The target was the PTS EIIA type-2 domain-containing protein from Enterococcus.

Target sequence: MDIGQLIDERFILFDEQIRTKEELFTQASVLFESSGVISNIKKYKNDLFRREKQTSTGIEDHFGIPHAKSKAVLRPAIAFVKSSPITDYQAIDGTAVTYSFVIAVPEKSTDDHLIILSNLARLLMHEGFRNAVKKAEDASDIINNIQSNQSEKREPV

Starting binder sequence: RRRREGRTGDDLAADAAAIARLQRLYRVLLREYRRLRRNWRRRKRRLLRSGRATPAALARIAGYGRRLEAFHAIQAVDYVNSVNYYLQ

Structure prediction before any mutation:
């Protein structure tokens, strides 16, 4: 269950026009639908809002991991979105989410959900990974950063 | 939805197996979280006792703790949601 196997260039977006949680979830849903990951934009987007409403998925240092299990998801995938700071989407430290890893998981797949979140959490605990994401200018930077940081030798910070 | 359909004995056994699998996985994740939290507390204490803590070092160790807490809280909610899916 490697994170690098769940993300590719089609799922990576740099868009400063995204300034709200609604816009973020809409654009991530569009990326997933156009790639055959989800079958229904409205359903998946509503499930993202439902999950976010239970407890915020903003982490820390402008990072967020919005996610949902949904009947609309056909296979697991991760999108990355760099946006403007989203003021209605705050991390635990009060920073506005700017770097989002949006996670789509099929409703029937219980193992993928918790394992994917755990593996992504391990990456995001590393300052070097987060700094490289902040400096990234295109999709290949994101993909290369993920691939270089998925080694089993990676040390917890 | 899951409650709408009459369920057979095989369906109930599959649901129970899925819940048991989720419980085992969550125990592993919880043990990892507790280990990381202990390590973080030890590193924080060591930094404070050193007398050489810079503002940057203090900020990094505080940020680590906040991230750990946020991921733990998210995992707990997702675990409960996953179990509830099979209980409904």
């Amino acid at each position: 269950m490697d994170i690098g196997q769940l993300i590719d260039e089609r799922f990576i977006l740099f868009d400063e026009q995204i300034r709200t949680k609604e816009e973020l979830f809409t654009q991530a849903s569009v990326l997933f639908e156009s790639s055959g990951v989800i079958s229904n934009i409205k359903k998946y987007k509503n499930d993202l809002f439902r999950r976010e409403k239970q407890t915020s998925t903003g982490i820390e240092d402008h990072f967020g991991i919005p996610h949902a299990k949904s009947k609309a998801v056909l296979r697991p995938a991760i999108a990355f979105v760099k946006s403007s700071p989203i003021t209605d989407y705050q991390a635990i430290d009060g920073t506005a989410v700017t770097y989002s890893f949006v996670i789509a998981v099929p409703e029937k797949s219980t193992d993928d959900h918790l394992i994917i979140l755990s593996n992504l959490a391990r990456l995001l605990m590393h300052e070097g990974f987060r700094n490289a994401v902040k400096k990234a200018e295109d999709a290949s930077d994101i993909i290369n950063n993920i691939q270089s940081n998925q080694s089993e030798k990676r040390e917890p910070v | 939805r899951r409650r709408r359909e009459g369920r057979t004995g095989d369906d109930l056994a599959a649901d129970a197996a899925a819940i048991a699998r989720l419980q085992r996985l969550y125990r592993v994740l919880l043990r990892e979280y507790r280990r990381l939290r202990r390590n973080w507390r030890r590193r924080k204490r060591r930094l404070l006792r050193s007398g050489r803590a810079t503002p940057a070092a203090l900020a990094r160790i505080a940020g680590y703790g906040r991230r750990l807490e946020a991921f733990h809280a998210i995992q707990a909610v997702d675990y409960v949601n996953s179990v509830n899916y099979y209980l409904q």

All structures and binding effects were computed from models rather than measured.

## Mutant 1

Q75M increased predicted affinity. In the binder's second helix, Gln75 had only grazed target Leu114 and Ser118, whereas methionine packed against both and against Leu117. A flexible, nonpolar side chain probably suited this leucine-rich surface better than an amide. The mutant became the working design.

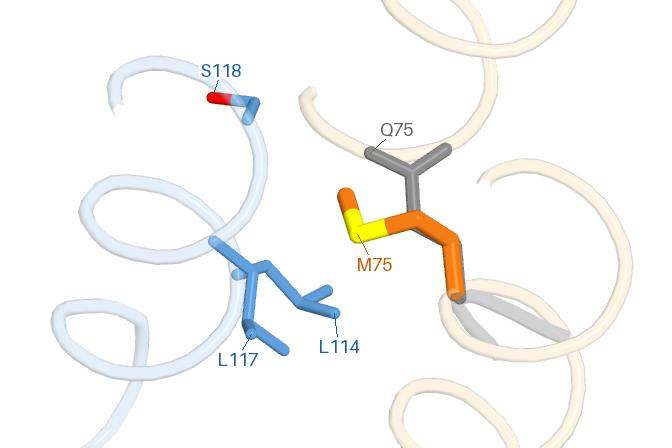
Q75M is shown with the old side chain in gray, the new one in orange and target Leu114, Leu117 and Ser118 in blue. Here and below, any dashes link polar atoms that lie close in one sampled model; a bond that most other predictions lack is treated as absent in the text.

## Mutant 2

L36V+R67Y+D78P sharply decreased predicted affinity and was discarded. No reliable binding pose emerged. Binder Leu36 had made no consistent contact, but Arg67 had formed a salt bridge with target Glu60, and binder Asp78 one with target Arg51. Both binder charges were removed, and proline may also have distorted the second helix.

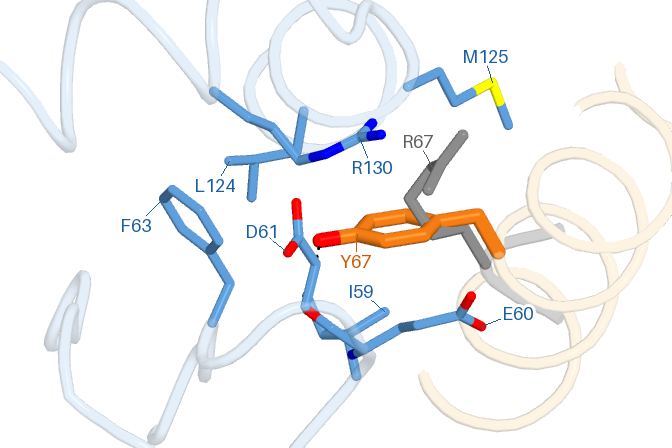
R67Y is shown with target residues including Ile59, Glu60, Met125 and Arg130.

## Mutant 3

With R43Y+L68I+D78S, predicted affinity fell steeply, and the working design was retained. The mutant could not be placed confidently on the target. Binder Arg43 had lacked a steady partner, while Leu68 had rested on target Met125. Serine at position 78 is neutral and could not reproduce the salt bridge to target Arg51, a plausible but unisolated cause.

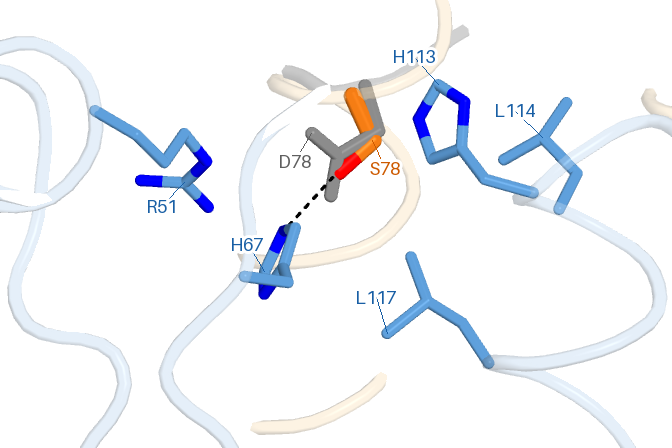
D78S is shown with target Arg51, His67, His113, Leu114 and Leu117.

## Mutant 4

R21H+D78Y+Y79L produced a large decrease in predicted affinity and was dropped. Its pose was too uncertain to define new contacts. Previously, binder Arg21 had hydrogen-bonded to target Thr110, and binder Tyr79 had packed against target Leu114. A bulky, uncharged ring may have fitted poorly where binder Asp78 had bonded to target Arg51, His67 and His113.

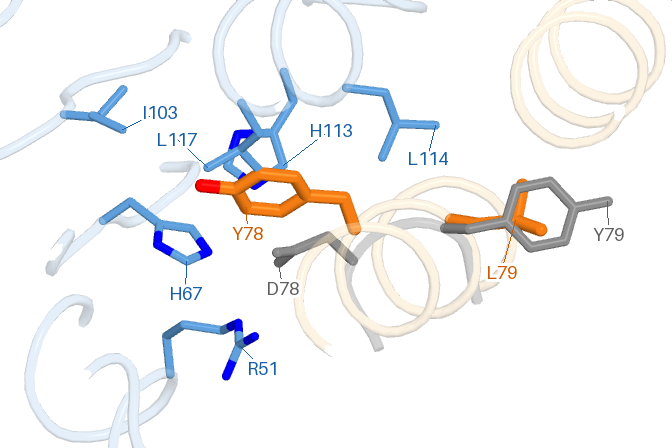
D78Y+Y79L is overlaid on the earlier design's pose near target Arg51, His67, His113 and Leu114.

## Mutant 5

R21N+I74Q greatly lowered predicted affinity, gave no dependable pose and was not kept. Binder Ile74 had packed against target Thr57 and Ile65, so glutamine probably brought a polar group into a site that favored hydrocarbon. Shortening binder Arg21, the partner of target Thr110, could also have contributed.

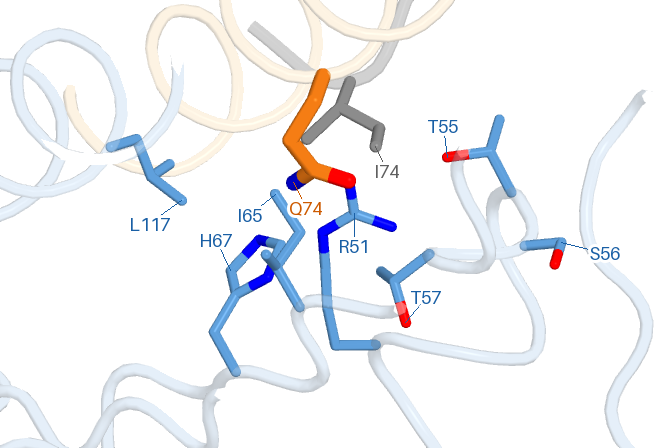
I74Q is overlaid on the earlier design's pose near target Arg51, Thr57 and Ile65.

## Mutant 6

Predicted affinity dropped substantially with A18G+L25I+A70L, which was set aside. Binder Ile25 added target Asp111 to the existing Leu114 and Ile115 contacts, and binder Leu70 reached target Ile92 as well as Ile59. However, binder Arg66 lost its packing against target Ile92 and Asp93, and binder Glu32 its salt bridge to target Arg122. The larger Leu70 may have displaced Arg66, while Gly18, without a steady contact, may have loosened the first helix.

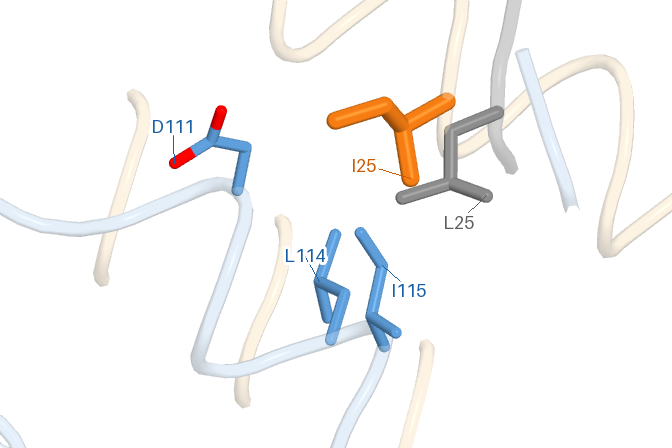
L25I is shown with target Asp111, Leu114 and Ile115.

## Mutant 7

A18Q+Y64M decreased predicted affinity and was not adopted. Binder Gln18 gained a hydrogen bond to target Thr110, but binder Met64 gave up the tyrosine's packing against target Met125 and only brushed Val157. Binder Ile74 and Met75 also lost interactions with target Arg51 and Ser118, respectively. These losses apparently outweighed the new bond.

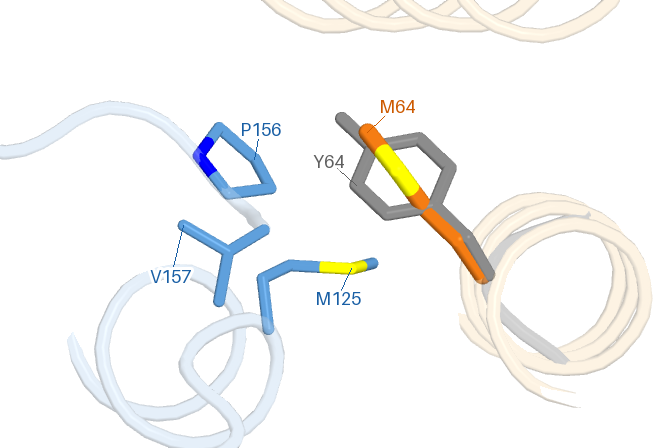
Y64M is shown with target Met125, Pro156 and Val157.

## Mutant 8

R66K+L68W reduced predicted affinity, leaving the working design unchanged. Binder Lys66 still touched target Asp93 but lacked the arginine's salt bridge to Glu60 and packing against Ile92. Binder Trp68 met target Met125 just as leucine had. The contacts suggested that arginine's reach mattered beyond its charge, although a cost from the bulky tryptophan could not be excluded.

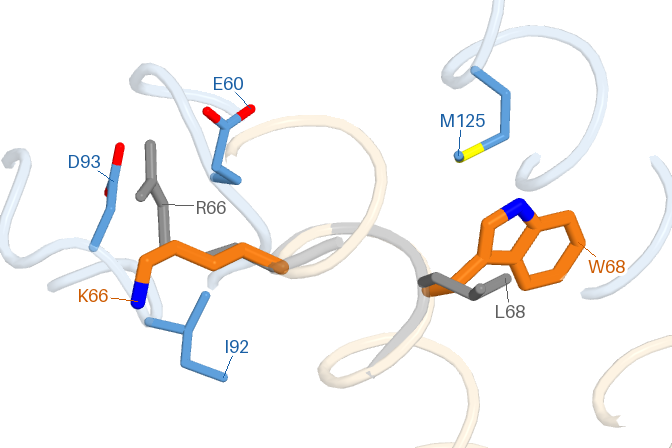
R66K+L68W is shown with target Glu60, Ile92, Asp93 and Met125.

## Mutant 9

R60D+R67K caused a steep decline in predicted affinity and was discarded. Binder position 60 lost only a glancing contact with target Glu127. Binder Lys67 preserved the salt bridge to target Glu60 but no longer packed against Ile59, and binder Arg66 lost target Ile92. Reduced packing may have contributed, but these modest changes did not fully explain so large an effect.

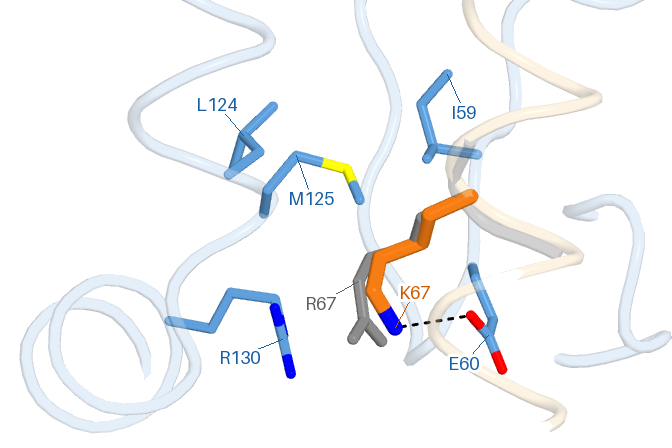
R67K is shown with target Ile59, Glu60, Leu124, Met125 and Arg130.

## Mutant 10

For E32D+Y64R+Y85M, predicted affinity decreased, and the mutations were dropped. The three positions kept their respective target partners, Arg122, Met125 and Glu107, and binder Arg64 and Leu36 gained packing against target Val157. Apart from a lost backbone hydrogen bond between binder Ile74 and target Arg51, the contacts offered little explanation.

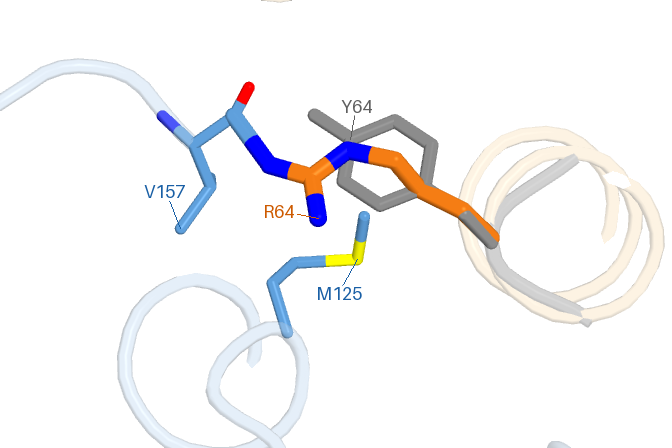
Y64R is shown with target Met125 and Val157.

## Mutant 11

D11E+V28P raised predicted affinity and was carried forward. Neither first-helix position made steady contact with the target before or after mutation. Elsewhere, binder Tyr64 gained target Pro156, while binder Leu68 lost target Met125. Proline usually disrupts helices and might have shifted this one, but the contacts did not account for the gain.

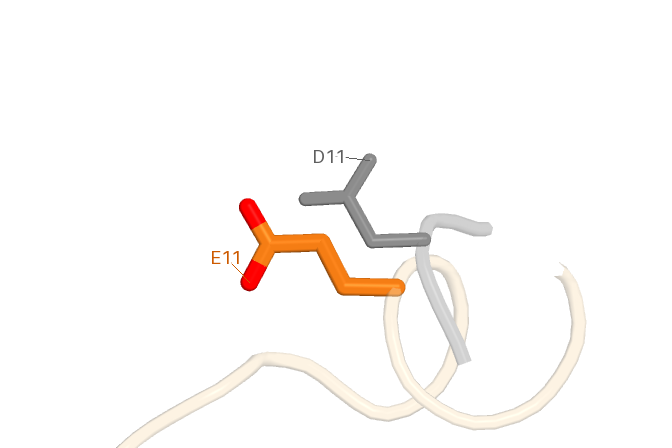
D11E is shown with no target residue near enough to draw.

## Mutant 12

Y64H left predicted affinity essentially unchanged, so tyrosine stayed. Histidine maintained packing against target Met125 but lost Pro156 and Val157, while binder Arg21 and Leu68 regained interactions with target Thr110 and Met125, respectively. A smaller aromatic ring appeared sufficient here.

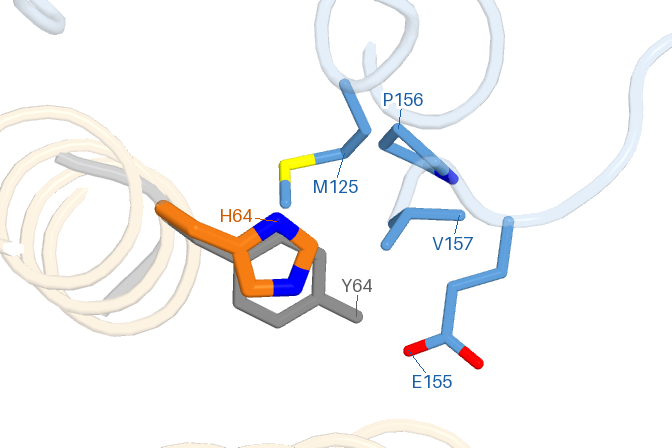
Y64H is shown with target Met125, Glu155, Pro156 and Val157.

## Mutant 13

Predicted affinity increased with L25R+L36K+Y86H, which became the working design. Binder Arg25 kept the leucine's packing against target Leu114 and Ile115 and added a salt bridge to Asp111. Binder Lys36, replacing a leucine that had skimmed target Pro156, paired with target Glu155 despite lying near the positive Arg122. Binder position 86 lost a marginal contact with target Ser109, and binder Ser82 gained a hydrogen bond to target His113. The new charge pairs plausibly helped, though no mutation was tested alone.

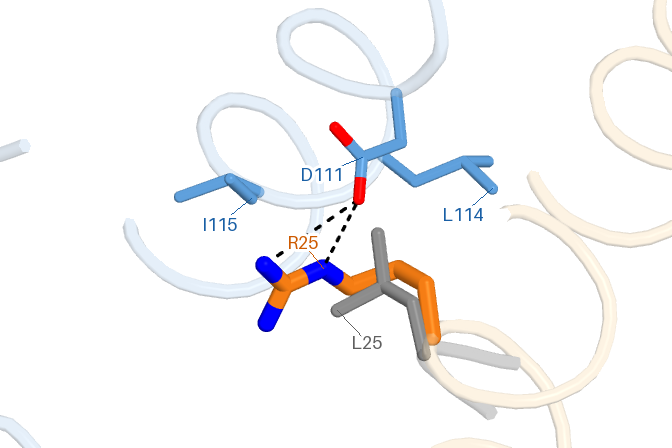
L25R is shown with target Asp111, Leu114 and Ile115.

## Mutant 14

I74L made no appreciable difference to predicted affinity and was not retained. Leucine preserved the interactions with target Arg51, Thr57 and Ile65 and reached His67 and Leu117, while binder Arg67 lost target Ile59. The site seemed to accept either branched hydrophobic side chain.

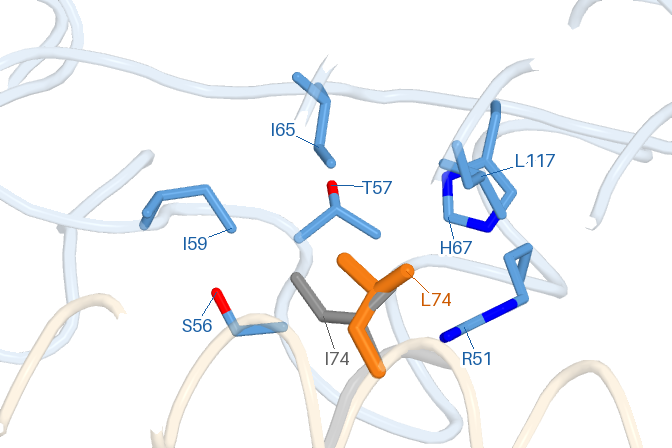
I74L is shown with target residues including Arg51, Thr57, Ile65, His67 and Leu117.

## Mutant 15

M75Q+V77D+D78Y strongly decreased predicted affinity and was discarded. Restoring binder Gln75 removed that position's packing against target Leu117. Binder Asp77 traded valine's packing against target Arg51 and Gln54 for a salt bridge to Arg51. Binder Tyr78 hydrogen-bonded to target His113 and the Thr110 backbone but lost Arg51 and His67. In this combination, a neighboring carboxylate apparently could not stand in for binder Asp78.

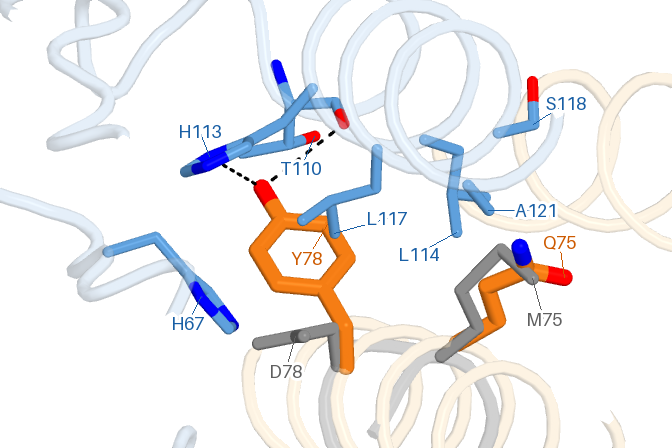
M75Q+D78Y is shown with target residues including His67, Thr110, His113, Leu117 and Ser118.

## Mutant 16

A18S+L29F+E32L lowered predicted affinity and was not kept. Binder Leu32 could not form the glutamate's salt bridge with target Arg122, and binder Phe29 only grazed target Ser118, where leucine had packed. Binder position 18 lost a faint contact with target Thr110. The missing charge pair and looser packing around target Ser118 were both plausible causes.

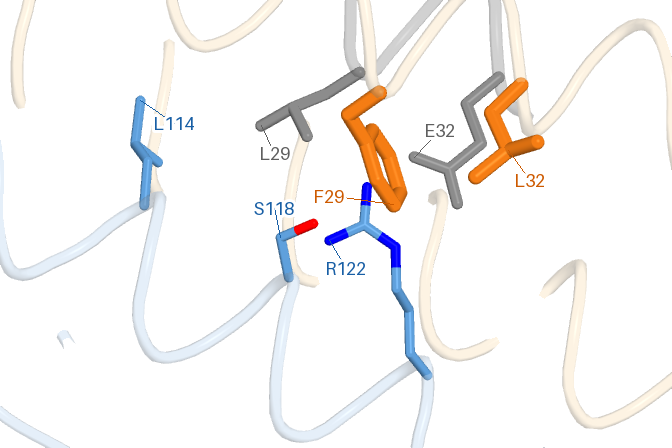
L29F+E32L is shown with target Leu114, Ser118 and Arg122.

## Mutant 17

D78L sharply reduced predicted affinity, and aspartate was retained. Leucine packed against target His113, Leu114 and Leu117 but lost the salt bridge to Arg51 and the hydrogen bond to His67. Binder Arg66, Arg67 and Ile74 also lost contacts. This single mutation isolated position 78 and suggested that hydrophobic packing could not replace its polar interactions.

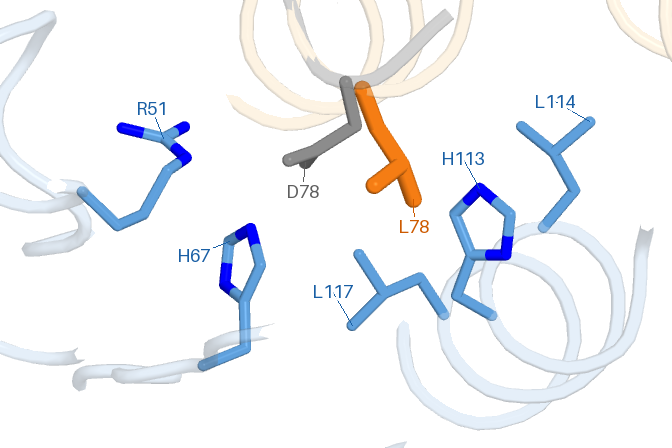
D78L is shown with target Arg51, His67, His113, Leu114 and Leu117.

## Final design and target preferences

The best design carried D11E+L25R+V28P+L36K+Q75M+Y86H, with a confidently modelled interface and much higher predicted affinity than the starting binder.

Final sequence: RRRREGRTGDELAADAAAIARLQRRYRPLLREYRRKRRNWRRRKRRLLRSGRATPAALARIAGYGRRLEAFHAIMAVDYVNSVNYHLQ

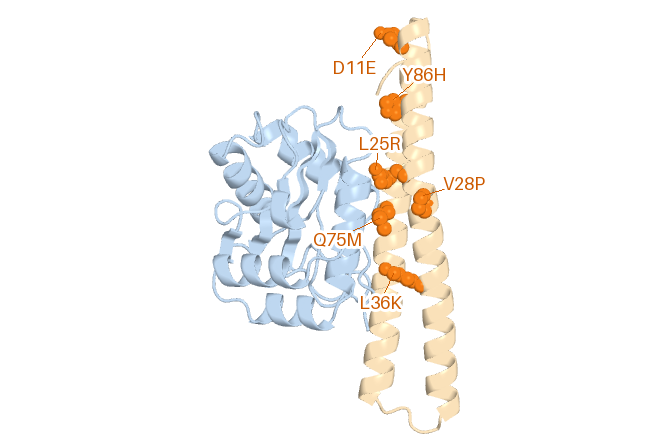
The final complex is shown with the target in pale blue, the binder in pale orange and the mutated side chains as orange spheres.

The predictions favored a second helix with aspartate at position 78, facing target Arg51 and His67, and nonpolar side chains nearby: methionine at 75 against target Leu117, and isoleucine or leucine at 74 against target Ile65. Binder Phe71 occupied a hydrophobic patch including target Ile59, Leu124 and Met125, but was never varied. Tyrosine and histidine served about equally at 64.

Evidence from combined mutations, and thus less certain, favored arginine over lysine at 66 and 67, beside target Glu60. It also favored complementary charges on the first helix, with binder Arg25, Glu32 and Lys36 opposite target Asp111, Arg122 and Glu155, respectively. The predictions argued against glutamine at 75 and probably 74, and most clearly against replacing binder Asp78, since every mutant lacking it showed a large decrease in predicted affinity.